Interviewer: A glycine lies exposed on a strand of our target, a GST N-terminal domain-containing protein from the Parcubacteria group.

The target sequence is: MDYKLILYVKTDCPYCEKVRARAGELNITLEERNIAQMEYLDELMERGGKRQVPFLLDEERGVSMYESDDIIQYLEGRTSK

The starting antibody Fv is: VH: EVQLQQSGAELVRAGSSVKMSCKASGYTFTYSYMNWVKQRPGQGLEWIGYISFDDGSTKYNEKFKGKTTLTVDKSSSTAYMQLRSLTSEDSAVYFCARGIRGSKAISMGYWGQGTTLTVSS VL: DISMTQGTSSLSARLGDRVTISCRASQDVVKLLNWYQQKPDGTVSLLIYYASKLHSGVPSRFSGSGSGTDYSLTISTLEQEDIATYFCQQGFDLPYTFGGGTKLEIK

A model of the two together, with the target as the first chain:
Amino acid sequence: MDYKLILYVKTDCPYCEKVRARAGELNITLEERNIAQMEYLDELMERGGKRQVPFLLDEERGVSMYESDDIIQYLEGRTSK
Amino acid sequence: EVQLQQSGAELVRAGSSVKMSCKASGYTFTYSYMNWVKQRPGQGLEWIGYISFDDGSTKYNEKFKGKTTLTVDKSSSTAYMQLRSLTSEDSAVYFCARGIRGSKAISMGYWGQGTTLTVSS
Amino acid sequence: DISMTQGTSSLSARLGDRVTISCRASQDVVKLLNWYQQKPDGTVSLLIYYASKLHSGVPSRFSGSGSGTDYSLTISTLEQEDIATYFCQQGFDLPYTFGGGTKLEIK
Repeated sequence: MDYKLILYVKTDCPYCEKVRARAGELNITLEERNIAQMEYLDELMERGGKRQVPFLLDEERGVSMYESDDIIQYLEGRTSK
Repeated sequence: EVQLQQSGAELVRAGSSVKMSCKASGYTFTYSYMNWVKQRPGQGLEWIGYISFDDGSTKYNEKFKGKTTLTVDKSSSTAYMQLRSLTSEDSAVYFCARGIRGSKAISMGYWGQGTTLTVSS
Repeated sequence: DISMTQGTSSLSARLGDRVTISCRASQDVVKLLNWYQQKPDGTVSLLIYYASKLHSGVPSRFSGSGSGTDYSLTISTLEQEDIATYFCQQGFDLPYTFGGGTKLEIK
């Protein structure tokens, strides 16, 4: 049920915290990758193309997206049946 | 910009197998997936599956599971699709299509020209 | 599987007309909805992704809208080169699925 969902984040990121809080409410587990680590920044740049967080990756479904509101809508869509 | 060049048209007998290719050139994204899409004459588009250039992992439309094998050669930036146990239902144009950056596999921004497969009885 | 329905399989319009093509999903696809154009020569290209985002190089006369289960593609001023078949496609769940297509012809 809980597929591997990756969220690229940074420290002191209010939009990242917004996503994290909503995921918690939905009982969704996110694997967070903080871009302070060079490896994760490189992944973000290759996968998304922008140095911008939060960025969601759903490997099971081949989905990725920027924008906290879009990410939250996606997570809600996964749980609304 | 990404360009996808597919292998040429195929005329094959029923019961045999065929392997077609899709070579990517231009700037490519390491974590992008290659989708394969079927179109029968005068009909719509049907998603077959995708494969990761990074690690070769695949997802298949269950309808094509068992019929289709997807592979990649990372060093040549080439994806392959093998169809086996061919029947007339497999006669179609087959496209490869690669996702745009930031959308992974689902938004297919780059399409090959298509490979026409004709299966004769 | 999520089925995608384009209510009109064929549509005729005149040069300069505003044209709207509809697409309905069997369930909420959360704006993970793309539009493709297939030219008569078979060439396929992406027009709109994520319901409303214009793909690079696509003329601004193309736009997309919608949410939930109902989506549409609009061509504000129809041009000769817009003769094509238009497909919607959902990316919310596997397998990805396409609408049946809407063939656009000019009167």

How do they meet?

Designer: That glycine, Gly62, has no side chain to shield its backbone. The third heavy-chain loop hydrogen-bonds to it and to Ser64, while the light chain reaches the helix bearing Tyr74 and Arg78. Every structure and outcome here is a computational prediction, not a measurement. Antibody residues carry H: or L: and are numbered sequentially along each chain; target residues have no prefix. The parent is the best design so far.

Interviewer: The first trial changes H:Ser103 to Arg and H:Ile106 to Gln. Is it better, worse or the same?

Designer: Far better, by prediction, and it becomes the parent. H:Arg103 keeps the backbone hydrogen bond to Ser64. H:Gln106 still touches Val63 and adds a backbone bond with Gly62, which may secure the loop along the strand, though neither change is tested alone.

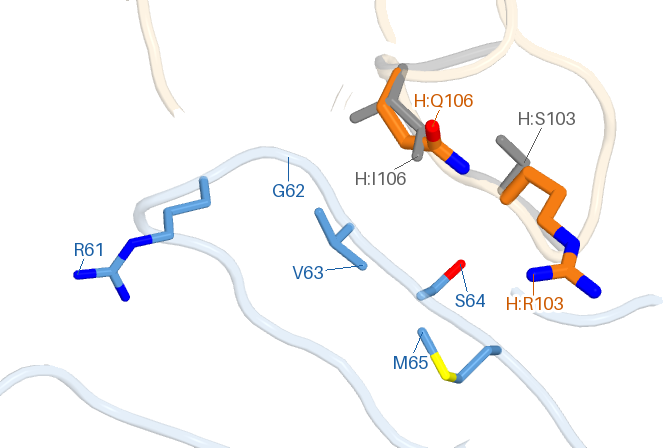
H:Ser103 to Arg and H:Ile106 to Gln beside Arg61 through Met65, with old side chains gray, new ones orange and target residues blue. These views use one predicted model apiece and draw its polar contacts as dashes; the text counts only contacts that most of the models share.

Interviewer: I need something at least as good as that parent. Does H:Tyr50 to Gly, with L:Leu32 to Arg and L:Leu94 to Pro, clear the bar?

Designer: No, it is predicted to fall far short. In the parent, H:Tyr50 bonds to Gly62, L:Leu94 rests on Arg61, and L:Leu32 covers Val63, Met65 and Tyr74. A charge may suit that hydrophobic patch poorly, but the variant cannot be placed reliably, so the cause is uncertain.

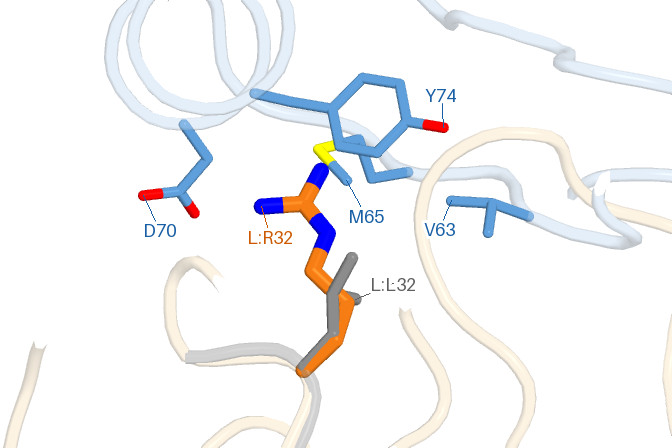
L:Leu32 to Arg near Val63, Met65 and Tyr74, with the variant laid onto the parent's pose.

Interviewer: After H:Arg103 to Ser, H:Lys104 to Phe and H:Gln106 to Ser, does it bind more or less avidly?

Designer: More avidly, the prediction suggests, and all three carry forward. Both serines preserve their backbone bonds, so long side chains seem unnecessary there. H:Phe104 gives up lysine's hydrogen bond to Glu59 but lies across Leu57, Glu59 and Gly62 through Ser64.

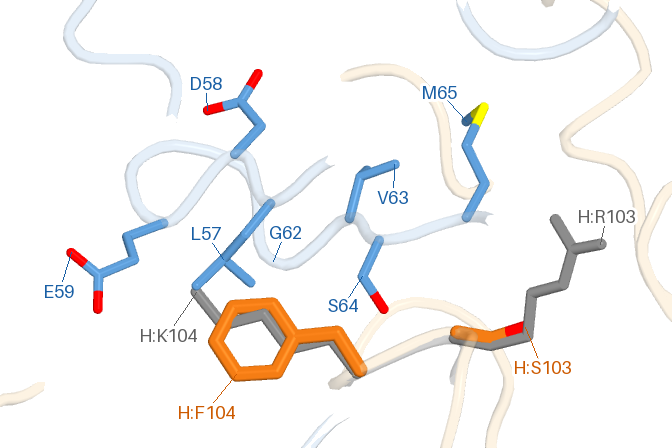
H:Lys104 to Phe and H:Arg103 to Ser beside Leu57, Glu59 and Ser64.

Interviewer: How does H:Tyr50 to Phe, with L:Lys31 to Thr and L:Leu94 to Phe, compare?

Designer: It is predicted to be worse. Without its hydroxyl, H:Phe50 cannot bond to the backbone of Glu59 and Gly62. L:Phe94 extends onto Glu60, which loses its salt bridge with H:Lys59, while L:Thr31 stays peripheral. The trial cannot separate these effects.

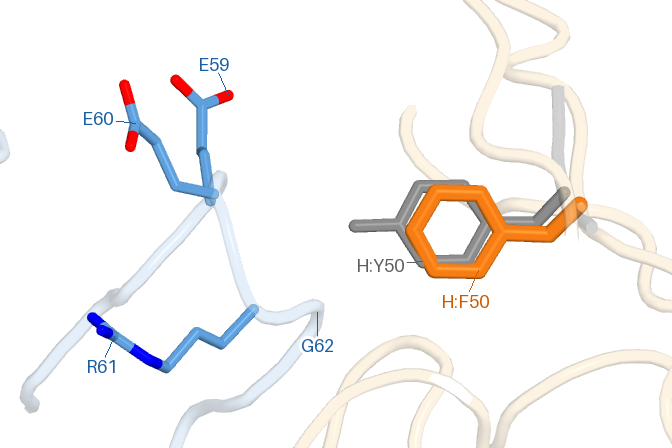
H:Tyr50 to Phe beside Glu59 through Gly62.

Interviewer: Does H:Tyr50 to Asp with H:Arg101 to Phe at least match the parent?

Designer: No, its predicted binding falls short. H:Asp50 has no stable contact and brings negative charge toward Glu59 and Glu60. H:Arg101 bonds to the Glu46 backbone and stretches along Glu46 through Gly49, whereas phenylalanine meets only Gly48.

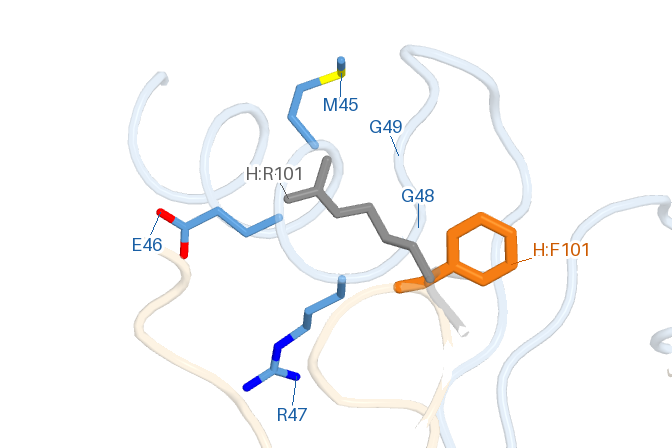
H:Arg101 to Phe beside Met45 through Gly49.

Interviewer: Is binding tighter or weaker after H:Tyr50 to Asn and H:Phe104 to Ala?

Designer: Tighter, as modelled, making this the new parent. H:Ala104 retains the backbone bond to Ser64 and contact with Gly62 and Val63, and H:Ala105 now settles against Gly62. H:Asn50 loses tyrosine's contacts and the H:Lys59 salt bridge goes, so neither appears essential. Less bulk at both positions may let the loop seat more closely.

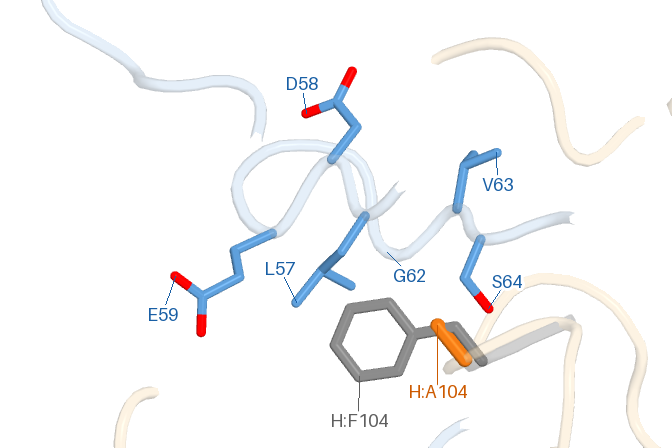
H:Phe104 to Ala beside Leu57 and Gly62 through Ser64.

Interviewer: Is H:Arg101 to Lys with H:Ser103 to Pro better, worse or the same?

Designer: Worse, by prediction. Lysine bonds to the Met45 backbone but lets go of Arg47 through Gly49. Proline, which restricts the backbone and lacks an amide hydrogen, loses the Ser64 bond. The neighbouring alanines also lose their packing, suggesting a disturbed loop.

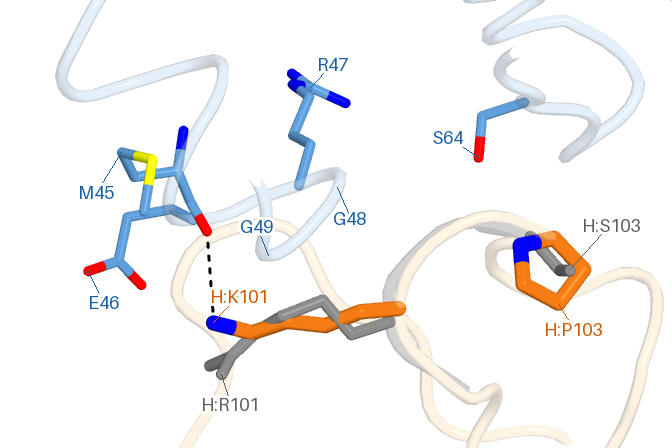
H:Arg101 to Lys and H:Ser103 to Pro near Met45 through Gly49 and Ser64.

Interviewer: Do L:Lys31 to Arg and L:Tyr50 to Lys meet the parent's standard?

Designer: Yes, they roughly match it in the prediction, so the parent stays. L:Arg31 only grazes Gln73, as lysine does. L:Lys50 exchanges contact with Asp70 for a bond to the Ser64 backbone, apparently an even trade.

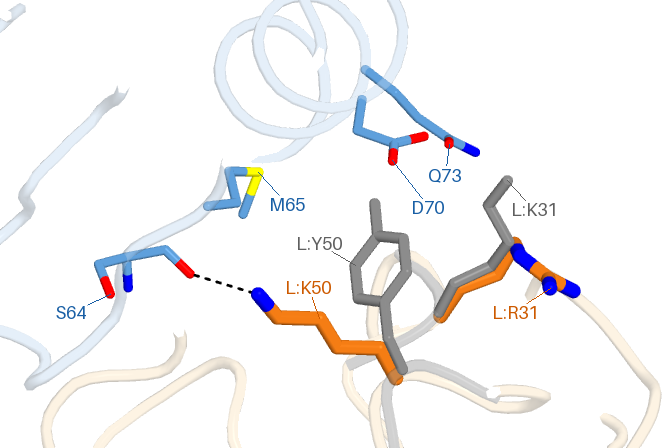
L:Tyr50 to Lys and L:Lys31 to Arg near Ser64, Asp70 and Gln73.

Interviewer: After L:Gly91 to Ala and L:Tyr96 to Leu, is binding more or less avid?

Designer: Less avid, as computed. L:Ala91 remains at the fringe of Val63. Leucine cannot replace tyrosine's hydrogen bonds to the backbone of Arg61 and Gly62, which seems the likelier cost. H:Ala104 and H:Ala105 also stop resting on Gly62.

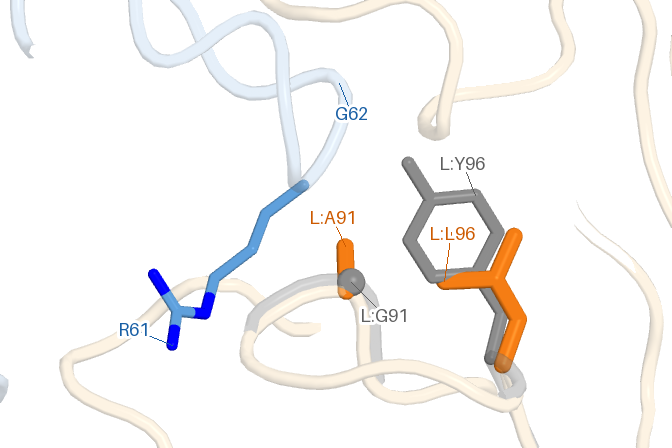
L:Tyr96 to Leu and L:Gly91 to Ala with Arg61 and Gly62.

Interviewer: Where do H:Ala104 to Ile, L:Tyr50 to Arg and L:Phe92 to Trp leave us?

Designer: With worse predicted binding. Isoleucine reaches Leu57 but leaves Val63, tryptophan keeps phenylalanine's contacts, and arginine forms a salt bridge with Asp70. Elsewhere, H:Arg101 loses its Glu46 bond and light-chain packing on Met65 and Arg61 slips, perhaps outweighing the new charge pairing.

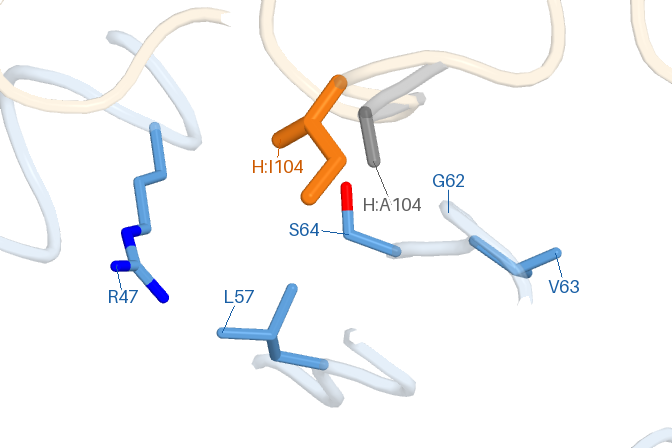
H:Ala104 to Ile among Leu57, Gly62 and Val63.

Interviewer: Does H:Tyr31 to Arg, with H:Ser103 to Asn and H:Ser106 to Thr, clear the bar?

Designer: No, it is expected to fall short. H:Arg31 loses tyrosine's contact with Glu43 and puts positive charge beside Arg47. H:Asn103 and H:Thr106 lose their backbone bonds to Ser64 and Gly62, respectively. Repulsion and poorer strand pairing could both contribute.

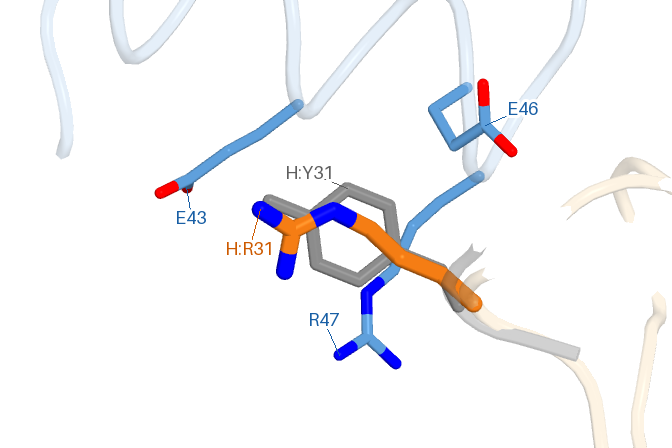
H:Tyr31 to Arg beside Glu43, Glu46 and Arg47.

Interviewer: Do H:Arg101 to Lys and H:Ala104 to Gly strengthen or weaken binding?

Designer: Apparently neither; predicted binding looks unchanged, and the parent stays. Lysine only skims the stretch arginine covers, and glycine sheds alanine's packing while keeping the Ser64 bond. New bonds from H:Ser103 and H:Ser106 to the strand's backbone may compensate.

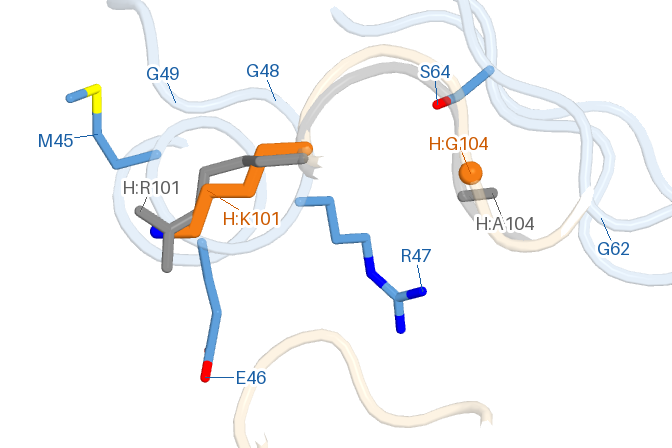
H:Arg101 to Lys and H:Ala104 to Gly near Glu46, Gly62 and Ser64.

Interviewer: Is H:Thr30 to Asn with L:Phe92 to Arg better, worse or level?

Designer: Worse, the prediction says. H:Asn30, like threonine, hardly reaches Glu46. L:Phe92 lies against Tyr74, Gly77 and Arg78, whereas arginine offers only a bond to the Gly77 backbone. Losing the ring's broad contact is the likelier cause.

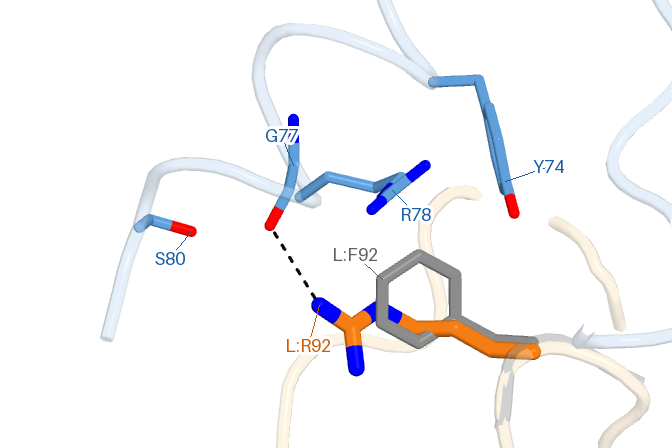
L:Phe92 to Arg beside Tyr74, Gly77 and Arg78.

Interviewer: Is a variant with L:Tyr50 to His and L:Leu94 to Ile at least as good as the parent?

Designer: Yes, it is predicted to be about equal, though it is not carried forward. Packing on Asp70 and Arg61 gives way to glancing contacts, suggesting that these side chains contribute little.

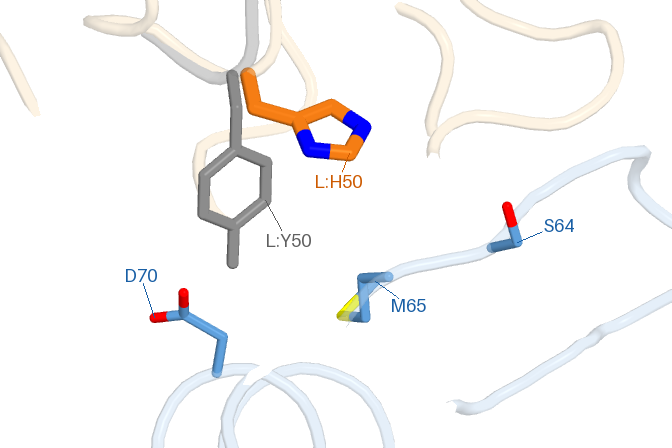
L:Tyr50 to His near Ser64, Met65 and Asp70.

Interviewer: After H:Lys59 to Arg and L:Phe92 to Leu, does it bind more or less avidly?

Designer: Far less avidly, as modelled. H:Arg59 swaps packing on Glu60 for bonds to the backbone of Glu59 and Glu60. L:Leu92 leaves the helix and bonds through its backbone to Arg61, while L:Asp93 loses its Arg78 salt bridge. Hydrophobicity alone may not replace the ring, although the heavy-chain change could share the blame.

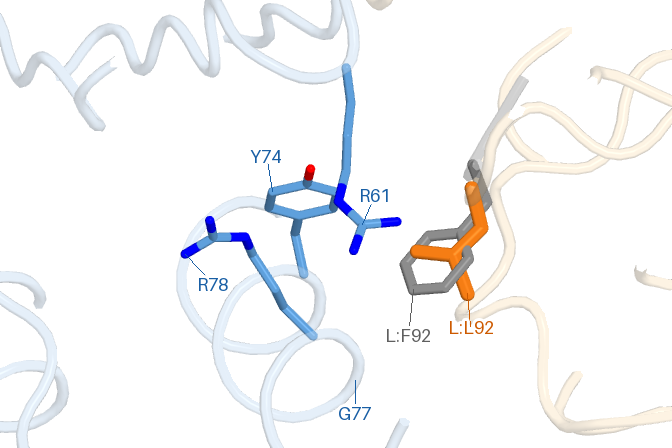
L:Phe92 to Leu with Arg61, Tyr74, Gly77 and Arg78.

Interviewer: How do H:Gly102 to Met, H:Ala104 to Asn and L:Leu94 to Arg compare with the parent?

Designer: Far worse, by prediction. Methionine touches Glu46 and Arg47 but forfeits glycine's backbone bonds to Arg47 and Ser64, and H:Asn104 only brushes the strand. L:Arg94 moves from Arg61 to a salt bridge with Glu60. Added bulk plausibly pushes the heavy-chain loop out of place.

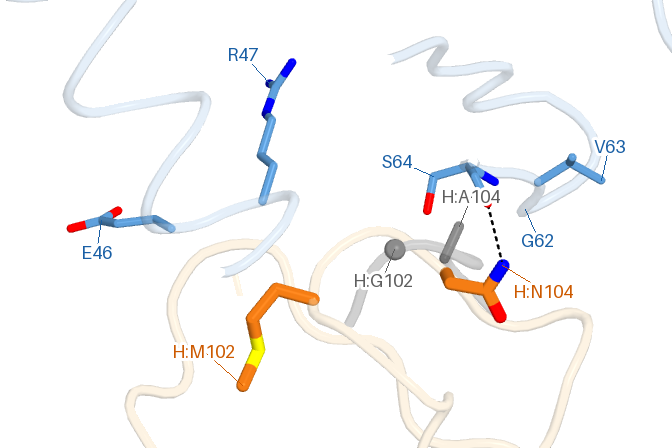
H:Gly102 to Met and H:Ala104 to Asn near Arg47 and Ser64, with the parent laid onto the new pose.

Interviewer: Which design is best overall?

Designer: The one from the sixth trial, which differs from the start by H:Tyr50 to Asn, H:Lys104 to Ala and H:Ile106 to Ser. Its predicted binding is far better, and its interface is confidently modelled.

Its sequence is: VH: EVQLQQSGAELVRAGSSVKMSCKASGYTFTYSYMNWVKQRPGQGLEWIGNISFDDGSTKYNEKFKGKTTLTVDKSSSTAYMQLRSLTSEDSAVYFCARGIRGSAASSMGYWGQGTTLTVSS VL: DISMTQGTSSLSARLGDRVTISCRASQDVVKLLNWYQQKPDGTVSLLIYYASKLHSGVPSRFSGSGSGTDYSLTISTLEQEDIATYFCQQGFDLPYTFGGGTKLEIK

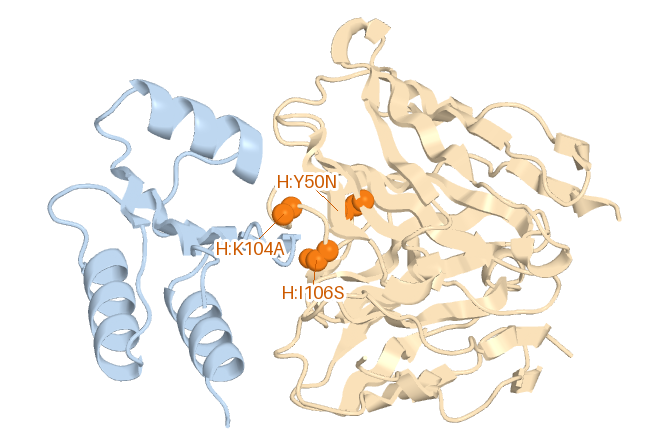
The final complex, with the target pale blue, the binder pale orange and side chains that differ from the start as orange spheres.

Interviewer: What does this target want from a binder?

Designer: The predictions favor a loop whose backbone bonds to Arg47, Gly62 and Ser64, best served here by small residues: H:Gly102, H:Ser103, H:Ala104, H:Ala105 and H:Ser106. Around it, they favor an aromatic ring like L:Phe92 against Tyr74, the hydroxyl of L:Tyr96 by Arg61 and Gly62, hydrophobic L:Leu32 over Val63, and acidic L:Asp93 between Arg61 and Arg78. H:Tyr31 and H:Arg101 cover the Glu46 region, though lysine can replace that arginine in one combination. L:Lys31 and L:Tyr50 look more tolerant.

Because the changes come in groups, these preferences are inferences. The predictions argue against bulk in place of H:Gly102, proline in place of H:Ser103, arginine in place of H:Tyr31, and new salt bridges that come at the expense of backbone hydrogen bonds.